The starting design is a 119-residue nanobody that sits against a largely helical face of its target, an HPt domain-containing protein from Gammaproteobacteria.

Target: MEAINIQFSVLQERYRNTMPEKRVVLEHAWELMCSDLKNPAGLKELFPLVHRLAGSASSYGFEHLGDAALRVHDILDRHRVRGGQLEPADVAALVHELKPQMEQLIQALALETDR

Starting binder: QVQLVESGGGLVQAGGSLRLSCAASGIIFSISPMGWYRQAPGKERELVAGIGSGGRPLYYADSVKGRFTISRDNAKNTVYLQMNSLKPEDTAVYYCAAGDAGEDIFKYWGQGTQVTVSS

Computed backbone of the complex, before any changes:
């Protein structure tokens, strides 16, 4: 059991070490999405980042981070599946809905990178 | 073809300063996040600083906060790392890195520039 715990701790620490770059890329994608509602690049960047984070964080023991990512993922998935192509007004509504959950996700990442 | 070319490395005494530059081509610089990594011998690469395309610094490693400043000039397609109050533990190869759409890591890397801080 001790060897298994050491292996998980190493994997968890390696995952934590990826948090700084995840934070930069995620915050950048969110800024891009917010800055130009007609440009699909921000949403196209944001969704895969959130999807991968939502799928992996809890597995490495980062439950709070994983939960924050899932809340964002669910909002994004609903709009991506429904929209096909989003009109600027639909992107504006999406940004408004996302904002409180994105702020929580970014804060959760920052807490992990500051440790 | 993406190219990131670092410059400004060298030998400096502890307490000194260096300014690294990274000229980028082959990417849409105005929408690309940029970062600086470093790798000391026998250690894994670490992200030192990251900056969004709008010019806002988004990350500094705890070991460099207050001493290093990341910045960018989108008109020149260049990202900078101002390194002040250098310490021997800052000795490493410094790499410029650029993000790509939808990646949760920096995809493109420069060749690196050596920074050596003598005590």
């Amino acid at each position: 059991m001790e060897a298994i715990n050491i292996q998980f701790s190493v994997l968890q620490e390696r995952y934590r070490n990826t948090m700084p770059e995840k934070r930069v890329v995620l915050e950048h994608a969110w800024e891009l999405m917010c800055s130009d509602l007609k440009n699909p690049a921000g949403l196209k960047e944001l969704f895969p980042l959130v999807h991968r984070l939502a799928g992996s964080a809890s597995s490495y023991g980062f439950e709070h981070l994983g939960d924050a990512a899932l809340r964002v993922h669910d909002i994004l998935d609903r709009h991506r599946v429904r929209g096909g192509q989003l009109e600027p007004a639909d992107v504006a509504a999406l940004v408004h809905e996302l904002k409180p959950q994105m702020e929580q996700l970014i804060q959760a990442l920052a807490l992990e990178t500051d440790r | 073809q993406v190219q990131l070319v670092e410059s400004g490395g060298g030998l400096v005494q502890a307490g000194g300063s260096l300014r690294l530059s990274c000229a980028a081509s082959g990417i849409i610089f105005s929408i690309s996040p940029m970062g600086w990594y470093r790798q000391a011998p026998g250690k894994e690469r670490e992200l030192v600083a990251g900056i969004g395309s709008g010019g806002r610094p988004l990350y500094y490693a705890d070991s460099v906060k207050g001493r290093f400043t990341i910045s960018r000039d989108n008109a020149k397609n260049t990202v900078y790392l101002q390194m002040n109050s250098l310490k021997p533990e800052d000795t490493a190869v410094y790499y410029c890195a650029a993000g790509d759409a939808g990646e949760d890591i920096f995809k493109y890397w420069g060749q690196g520039t050596q920074v050596t801080v003598s005590s």

Numbering runs sequentially along each chain, without an antibody scheme. The binder's CDR1 meets target His28, CDR2 lies along the helix from Pro20 to Glu31, and CDR3 reaches Glu21, Lys22 and Arg52. From the binder's framework, Tyr37 hydrogen-bonds to target Glu21 and Leu47 rests on Pro20.

Every structure and outcome here is a computer prediction, with no binding measured. Each step makes swaps in the best design so far, called the template.

## Step 1: Leu58

Problem: Binder Leu58, in CDR2, rests against target Val24, Glu27 and His28. What does Leu58→Ile do?

Solution: The modelled interface deteriorates sharply, and no reliable pose emerges. Isoleucine branches closer to the backbone, which may fit poorly in this particular template.

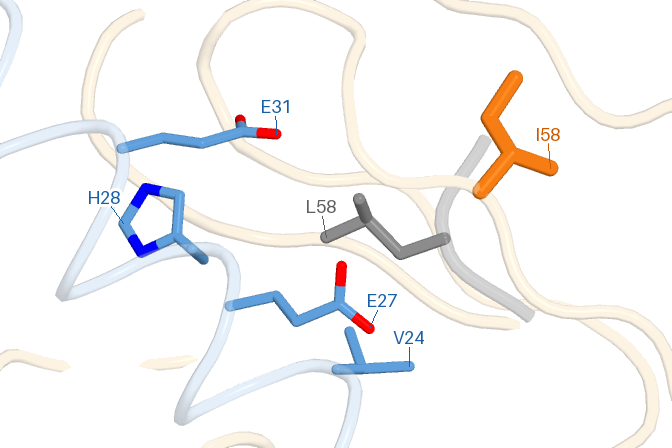
Leu58→Ile overlaid on the template's pose, with the old side chain gray, the new one orange, and target Val24, Glu27 and His28 blue. Here and below, any dashes link polar atoms that lie close in one sampled model; the text counts only contacts that most of the models share.

## Step 2: Ile31 and Phe106

Problem: Binder Ile31 makes a backbone hydrogen bond to target His28, while Phe106 leans on Glu21 and Val24. How do Ile31→Phe and Phe106→Leu fare?

Solution: The modelled interface becomes much worse, leaving the binder's position uncertain. Losing the ring at 106 may cost packing, but the two effects cannot be separated.

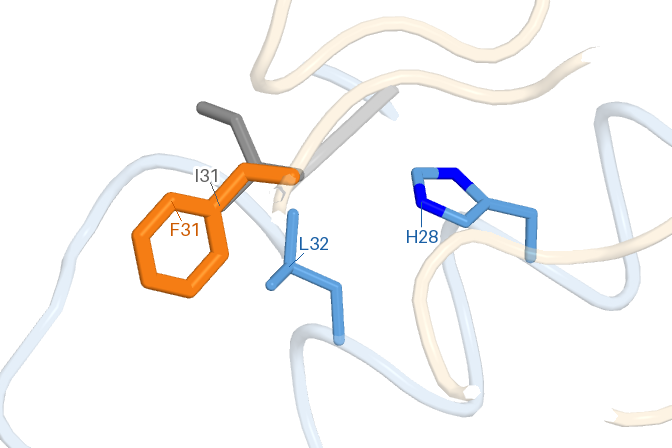
Ile31→Phe overlaid on the template's pose, near target His28 and Leu32.

## Step 3: Leu58 and Gly102

Problem: Binder Leu58 covers target Val24, Glu27 and His28, and the Gly102 backbone hydrogen-bonds to Arg52. What follows from Leu58→Ala with Gly102→Ser?

Solution: A large deterioration follows, with no dependable pose. Alanine probably covers too little of the helix, and serine may restrict CDR3.

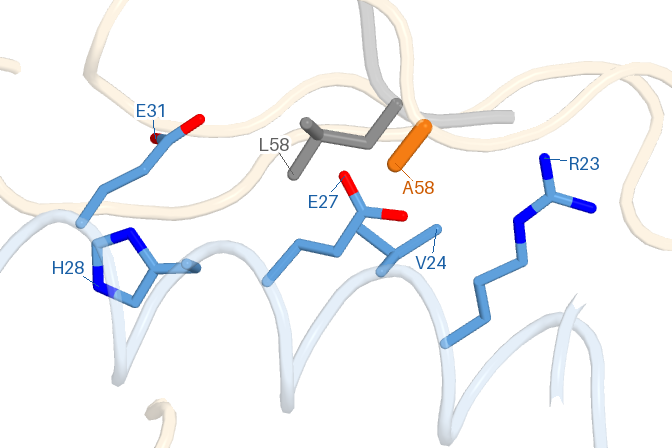
Leu58→Ala beside target Val24, Glu27 and His28.

## Step 4: Leu58

Problem: Binder Leu58 touches target Val24, Glu27 and His28. What happens with Leu58→Glu?

Solution: The modelled interface deteriorates severely, and the binder cannot be placed with confidence. A negative charge likely sits badly between nonpolar Val24 and acidic Glu27.

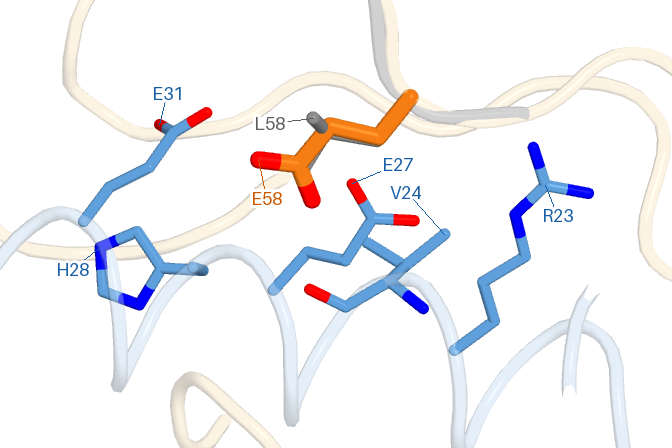
Leu58→Glu superimposed on the template's pose, by target Val24, Glu27 and His28.

## Step 5: Tyr59 and Glu103

Problem: Binder Tyr59 lies against target Pro20 and Val24, while Glu103 grazes Val25, Leu49 and Arg52. What about Tyr59→Lys plus Glu103→Gln?

Solution: Together they leave the modelled interface far worse and the pose unresolved. Lysine may be a poor substitute for a flat ring on this nonpolar patch, though either swap could be responsible.

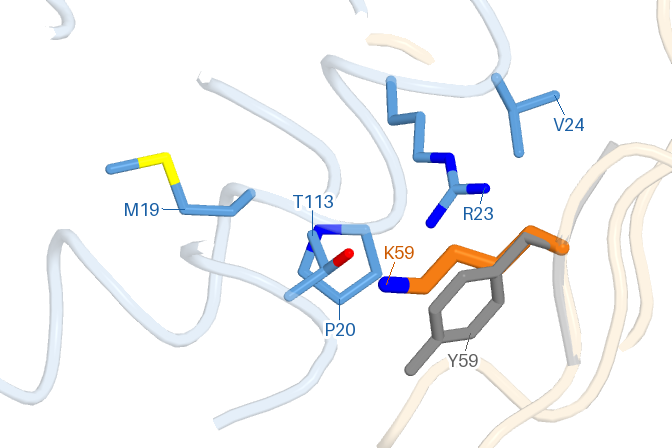
Tyr59→Lys overlaid on the template's pose, near target Pro20, Arg23 and Val24.

## Step 6: Ser32, Ser53 and Gly102

Problem: Binder Ser32 brushes target His28, Ser53 hydrogen-bonds to it, and the Gly102 backbone bonds to Arg52. How do Ser32→Ala, Ser53→Trp and Gly102→Leu play out?

Solution: The modelled interface deteriorates greatly, with no settled pose. Added bulk or the loss of Ser53's hydroxyl could explain it.

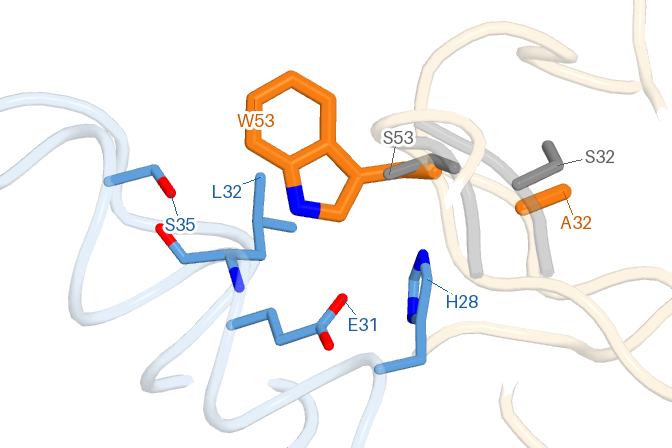
Ser53→Trp and Ser32→Ala with target His28, Glu31 and Leu32.

## Step 7: Gly50, Arg56 and Leu58

Problem: Binder Gly50 skims target Val24, Arg56 forms salt bridges with Glu27 and Glu31, and Leu58 sits on the same helix. What comes of Gly50→Leu, Arg56→Lys and Leu58→Tyr?

Solution: The deterioration is steep, and no trustworthy pose remains. Larger side chains may crowd the helix, and lysine may span the acidic pair less readily than arginine.

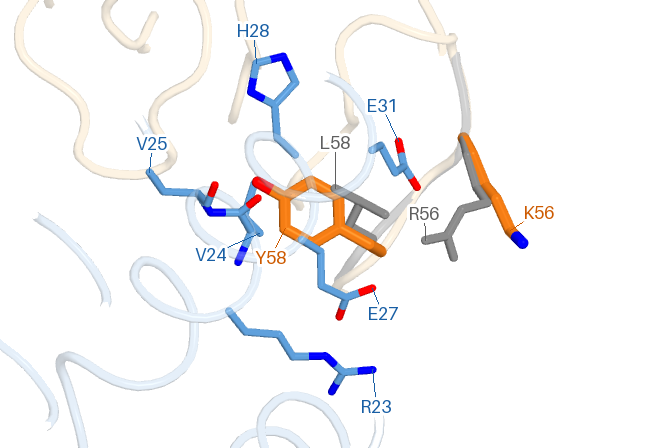
Leu58→Tyr and Arg56→Lys placed on the template's pose, facing target Val24, Glu27 and Glu31.

## Step 8: Leu58, Gly102 and Glu103

Problem: Binder Leu58 contacts target Val24, Glu27 and His28; Gly102 bonds to Arg52, which Glu103 just reaches. What do Leu58→Tyr, Gly102→Tyr and Glu103→Val bring?

Solution: They bring a much poorer modelled interface and an uncertain placement. Either tyrosine might be too large for its site.

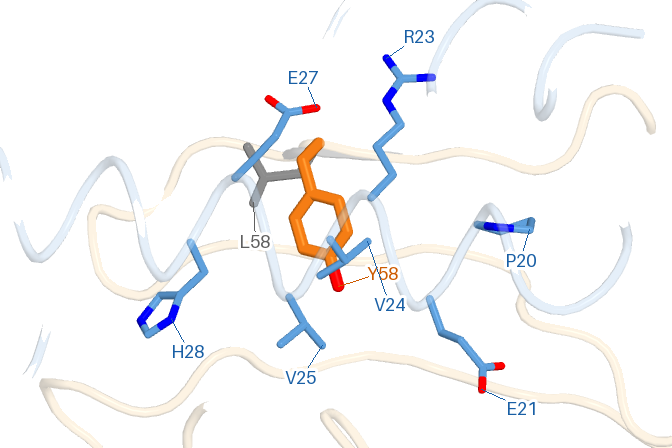
Leu58→Tyr overlaid on the template's pose, against target Val24, Glu27 and His28.

## Step 9: Pro33 and Tyr59

Problem: Binder Pro33 presses on target His28, and Tyr59 on Pro20 and Val24. How does the template respond to Pro33→Ser and Tyr59→Arg?

Solution: Its modelled interface deteriorates heavily, without a clear pose. Both swaps trade a ring for a more polar side chain, plausibly loosening the packing.

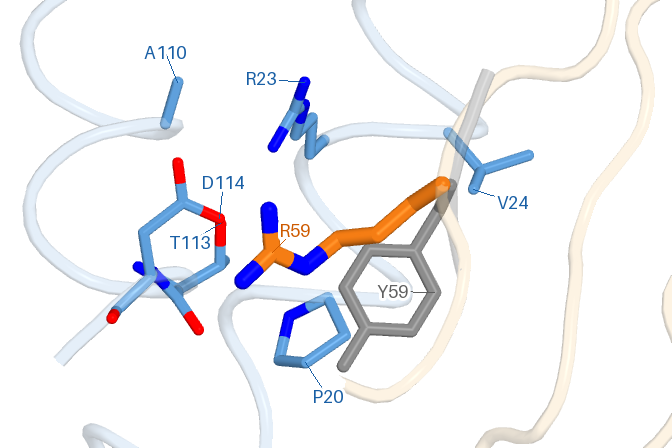
Tyr59→Arg superimposed on the template's pose, near target Pro20, Arg23 and Val24.

## Step 10: Gly50

Problem: Binder Gly50 has only a glancing contact with target Val24. What does Gly50→Arg change?

Solution: The modelled interface suffers badly, and the pose is unreliable. There is probably little room here for a long, charged side chain.

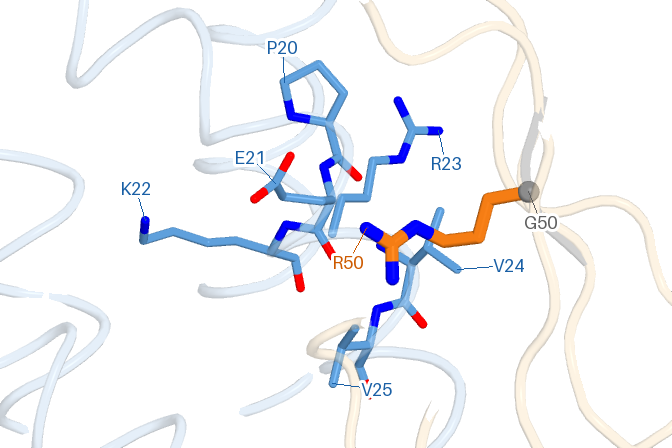
Gly50→Arg placed on the template's pose, beside target Glu21, Val24 and Val25.

## Step 11: Arg56, Leu58 and Phe106

Problem: Binder Arg56 pairs with target Glu27 and Glu31, while Leu58 and Phe106 both touch Val24. What results from Arg56→Asn, Leu58→Ser and Phe106→Lys?

Solution: A major deterioration results, with no firm placement. Removing the charge behind the salt bridges and the nonpolar cover over Val24 may both contribute.

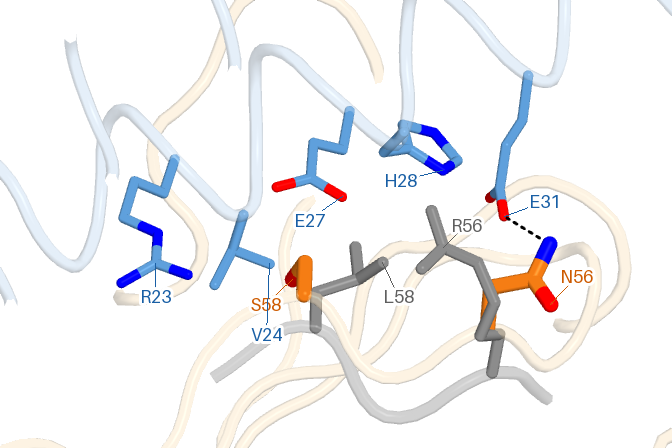
Leu58→Ser and Arg56→Asn with target Val24, Glu27 and Glu31.

## Step 12: Gly52 and Asp104

Problem: Binder Gly52 grazes target His28. Binder Asp104 forms salt bridges with Lys22 and Arg52 and rests against Leu49. What do Gly52→Ser and Asp104→Glu do?

Solution: The modelled interface improves, and both swaps enter the template. Ser52 hydrogen-bonds to target Glu31, whereas Glu104 gives up the salt bridges and keeps only light contacts. The new hydroxyl looks the likelier help, though this step does not isolate it.

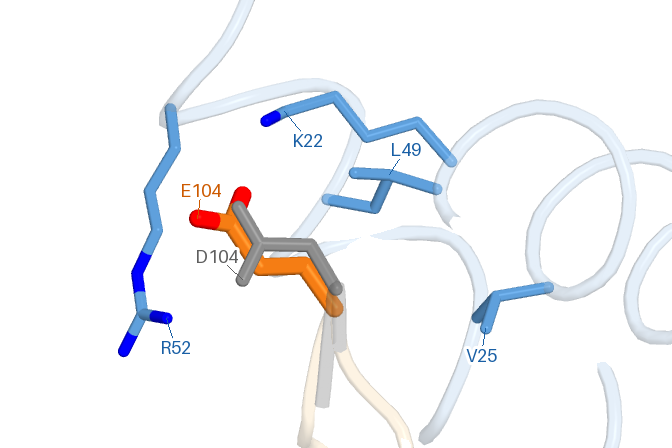
Asp104→Glu among target Lys22, Val25, Leu49 and Arg52.

## Step 13: Ser53, Gly102 and Glu103

Problem: Binder Ser53 hydrogen-bonds to target His28. Gly102 now skims target Lys44, Glu45 and Pro48, and Glu103 brushes Val25. How do Ser53→Thr, Gly102→Ser and Glu103→Gln fare?

Solution: The modelled interface deteriorates sharply, yielding no dependable pose. Threonine's extra methyl might crowd His28, or CDR3 might need glycine's flexibility.

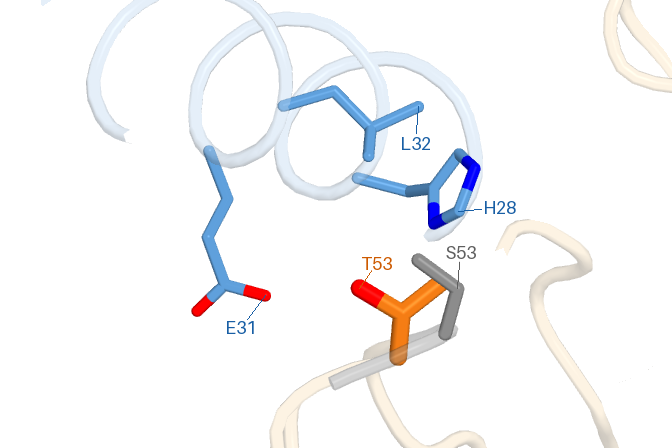
Ser53→Thr beside target His28, Glu31 and Leu32.

## Step 14: Leu58

Problem: Binder Leu58 still lies on target Val24, Glu27 and His28. What does Leu58→Ile do in the current template?

Solution: This time the modelled interface improves, and Ile58 is kept. It retains those contacts and adds target Arg23. Elsewhere, binder Asp62 meets Arg115 and Ala101 meets Ala41, while Tyr59 leaves Val24. Only Ser52 and Glu104 distinguish this from step 1, so they presumably shift the fit enough to accommodate isoleucine's branching.

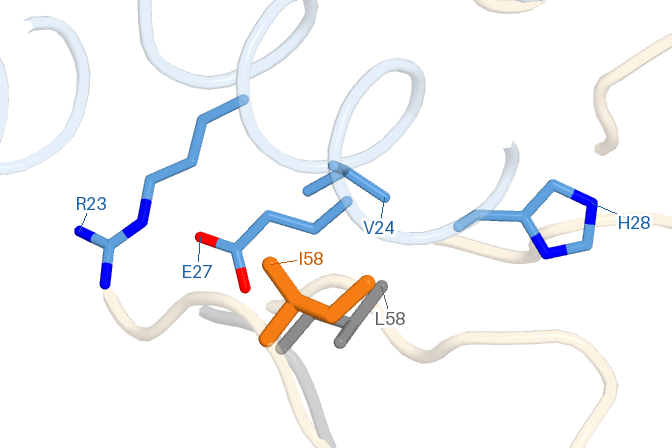
Leu58→Ile with target Arg23, Val24, Glu27 and His28.

## Step 15: Gly102

Problem: Binder Gly102 lightly touches target Lys44, Glu45 and Pro48. What happens with Gly102→Trp?

Solution: The modelled interface gets far worse. Tryptophan settles against Lys44, but binder Ile31 loses its contact with target Leu32, as does Ala101 with Ala41. The bulky ring may displace the loop and tilt the binder.

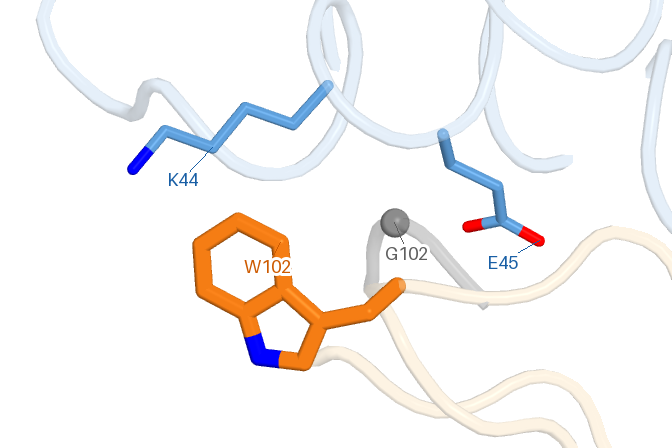
Gly102→Trp next to target Lys44 and Glu45.

## Step 16: Lys107

Problem: Binder Lys107, in CDR3, has no consistent contact with the target. What is the effect of Lys107→His?

Solution: The modelled interface deteriorates, so lysine stays. Histidine finds no lasting partner either, and binder Asp62 loses target Arg115. The local contacts do not explain the result.

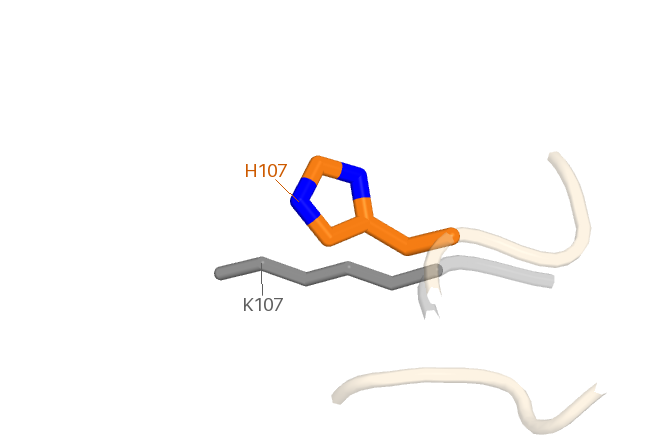
Lys107→His, with no target residue close enough to draw.

## Step 17: Phe29, Ile31 and Gly99

Problem: Binder Ile31 bonds through its backbone to target His28 and rests on Leu32, while Phe29 and Gly99 lack regular target partners. What comes of Phe29→Ser, Ile31→Phe and Gly99→Leu?

Solution: The modelled interface improves, and all three join the template. Leu99 nestles against target Glu21 and Val25, Phe31 keeps the backbone bond but leaves Leu32, and Ser29 remains without a partner.

Binder Ala101 moves from target Ala41 to Glu45, and Glu103 gains a backbone hydrogen bond to Arg52. Meanwhile, binder Phe106 loses Val24 and Asp62 approaches the like-charged Asp114. Leucine may fill a gap beside the helix, but no single swap can take the credit.

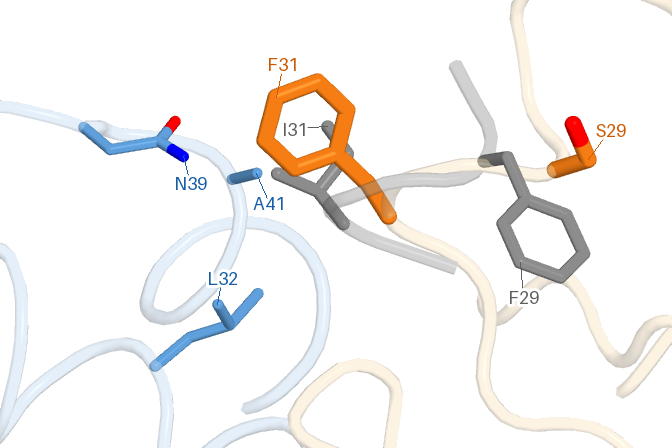
Ile31→Phe and Phe29→Ser with target Leu32, Asn39 and Ala41.

## Step 18: Ser52

Problem: Binder Ser52 sits against target His28 and hydrogen-bonds to Glu31. What does Ser52→Gly do?

Solution: The modelled interface deteriorates severely and the pose becomes uncertain, so serine stays. This lone swap shows that the template depends on Ser52, probably for its hydrogen bond and perhaps for a steadier CDR2.

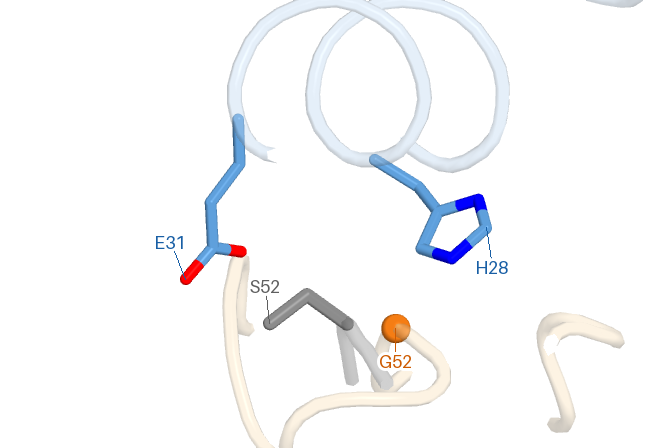
Ser52→Gly beside target His28 and Glu31.

## What this target wants

The best design comes from step 17, with a confidently predicted interface that is far better than the starting one. It carries Phe29→Ser, Ile31→Phe, Gly52→Ser, Leu58→Ile, Gly99→Leu and Asp104→Glu.

Final binder: QVQLVESGGGLVQAGGSLRLSCAASGIISSFSPMGWYRQAPGKERELVAGISSGGRPIYYADSVKGRFTISRDNAKNTVYLQMNSLKPEDTAVYYCAALDAGEEIFKYWGQGTQVTVSS

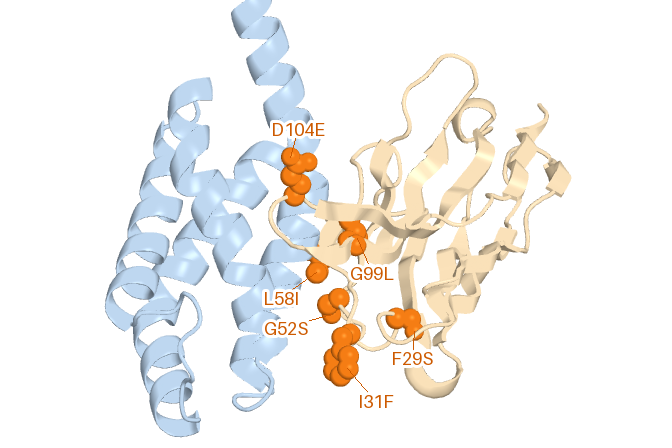
The final complex, with the target pale blue, the binder pale orange and the changed side chains as orange spheres.

The predictions favor a close fit along the target helix from Pro20 to Glu31, led by CDR2. Small hydroxyl side chains at binder positions 52 and 53 hydrogen-bond to target Glu31 and His28, with the clearest evidence for Ser52. Binder Arg56 supplies positive charge opposite Glu27 and Glu31, while Pro33 and the Phe31 backbone also hold His28. Position 58 suits a medium nonpolar side chain, with isoleucine preferred only once Ser52 and Glu104 are present.

Toward the other end of the helix, the favored design lays binder Leu47, Tyr59, Leu99 and Ile105 over the patch formed by target Pro20, Glu21 and Val25. Glu21 also takes a hydrogen bond from binder Tyr37 and a salt bridge from Lys107.

The predictions argue against glutamate at binder position 58, arginine at 50, tryptophan at 102, histidine at 107 and a return to glycine at 52. More tentatively, since those swaps come only in combinations, they favor keeping the aromatic rings at 59 and 106.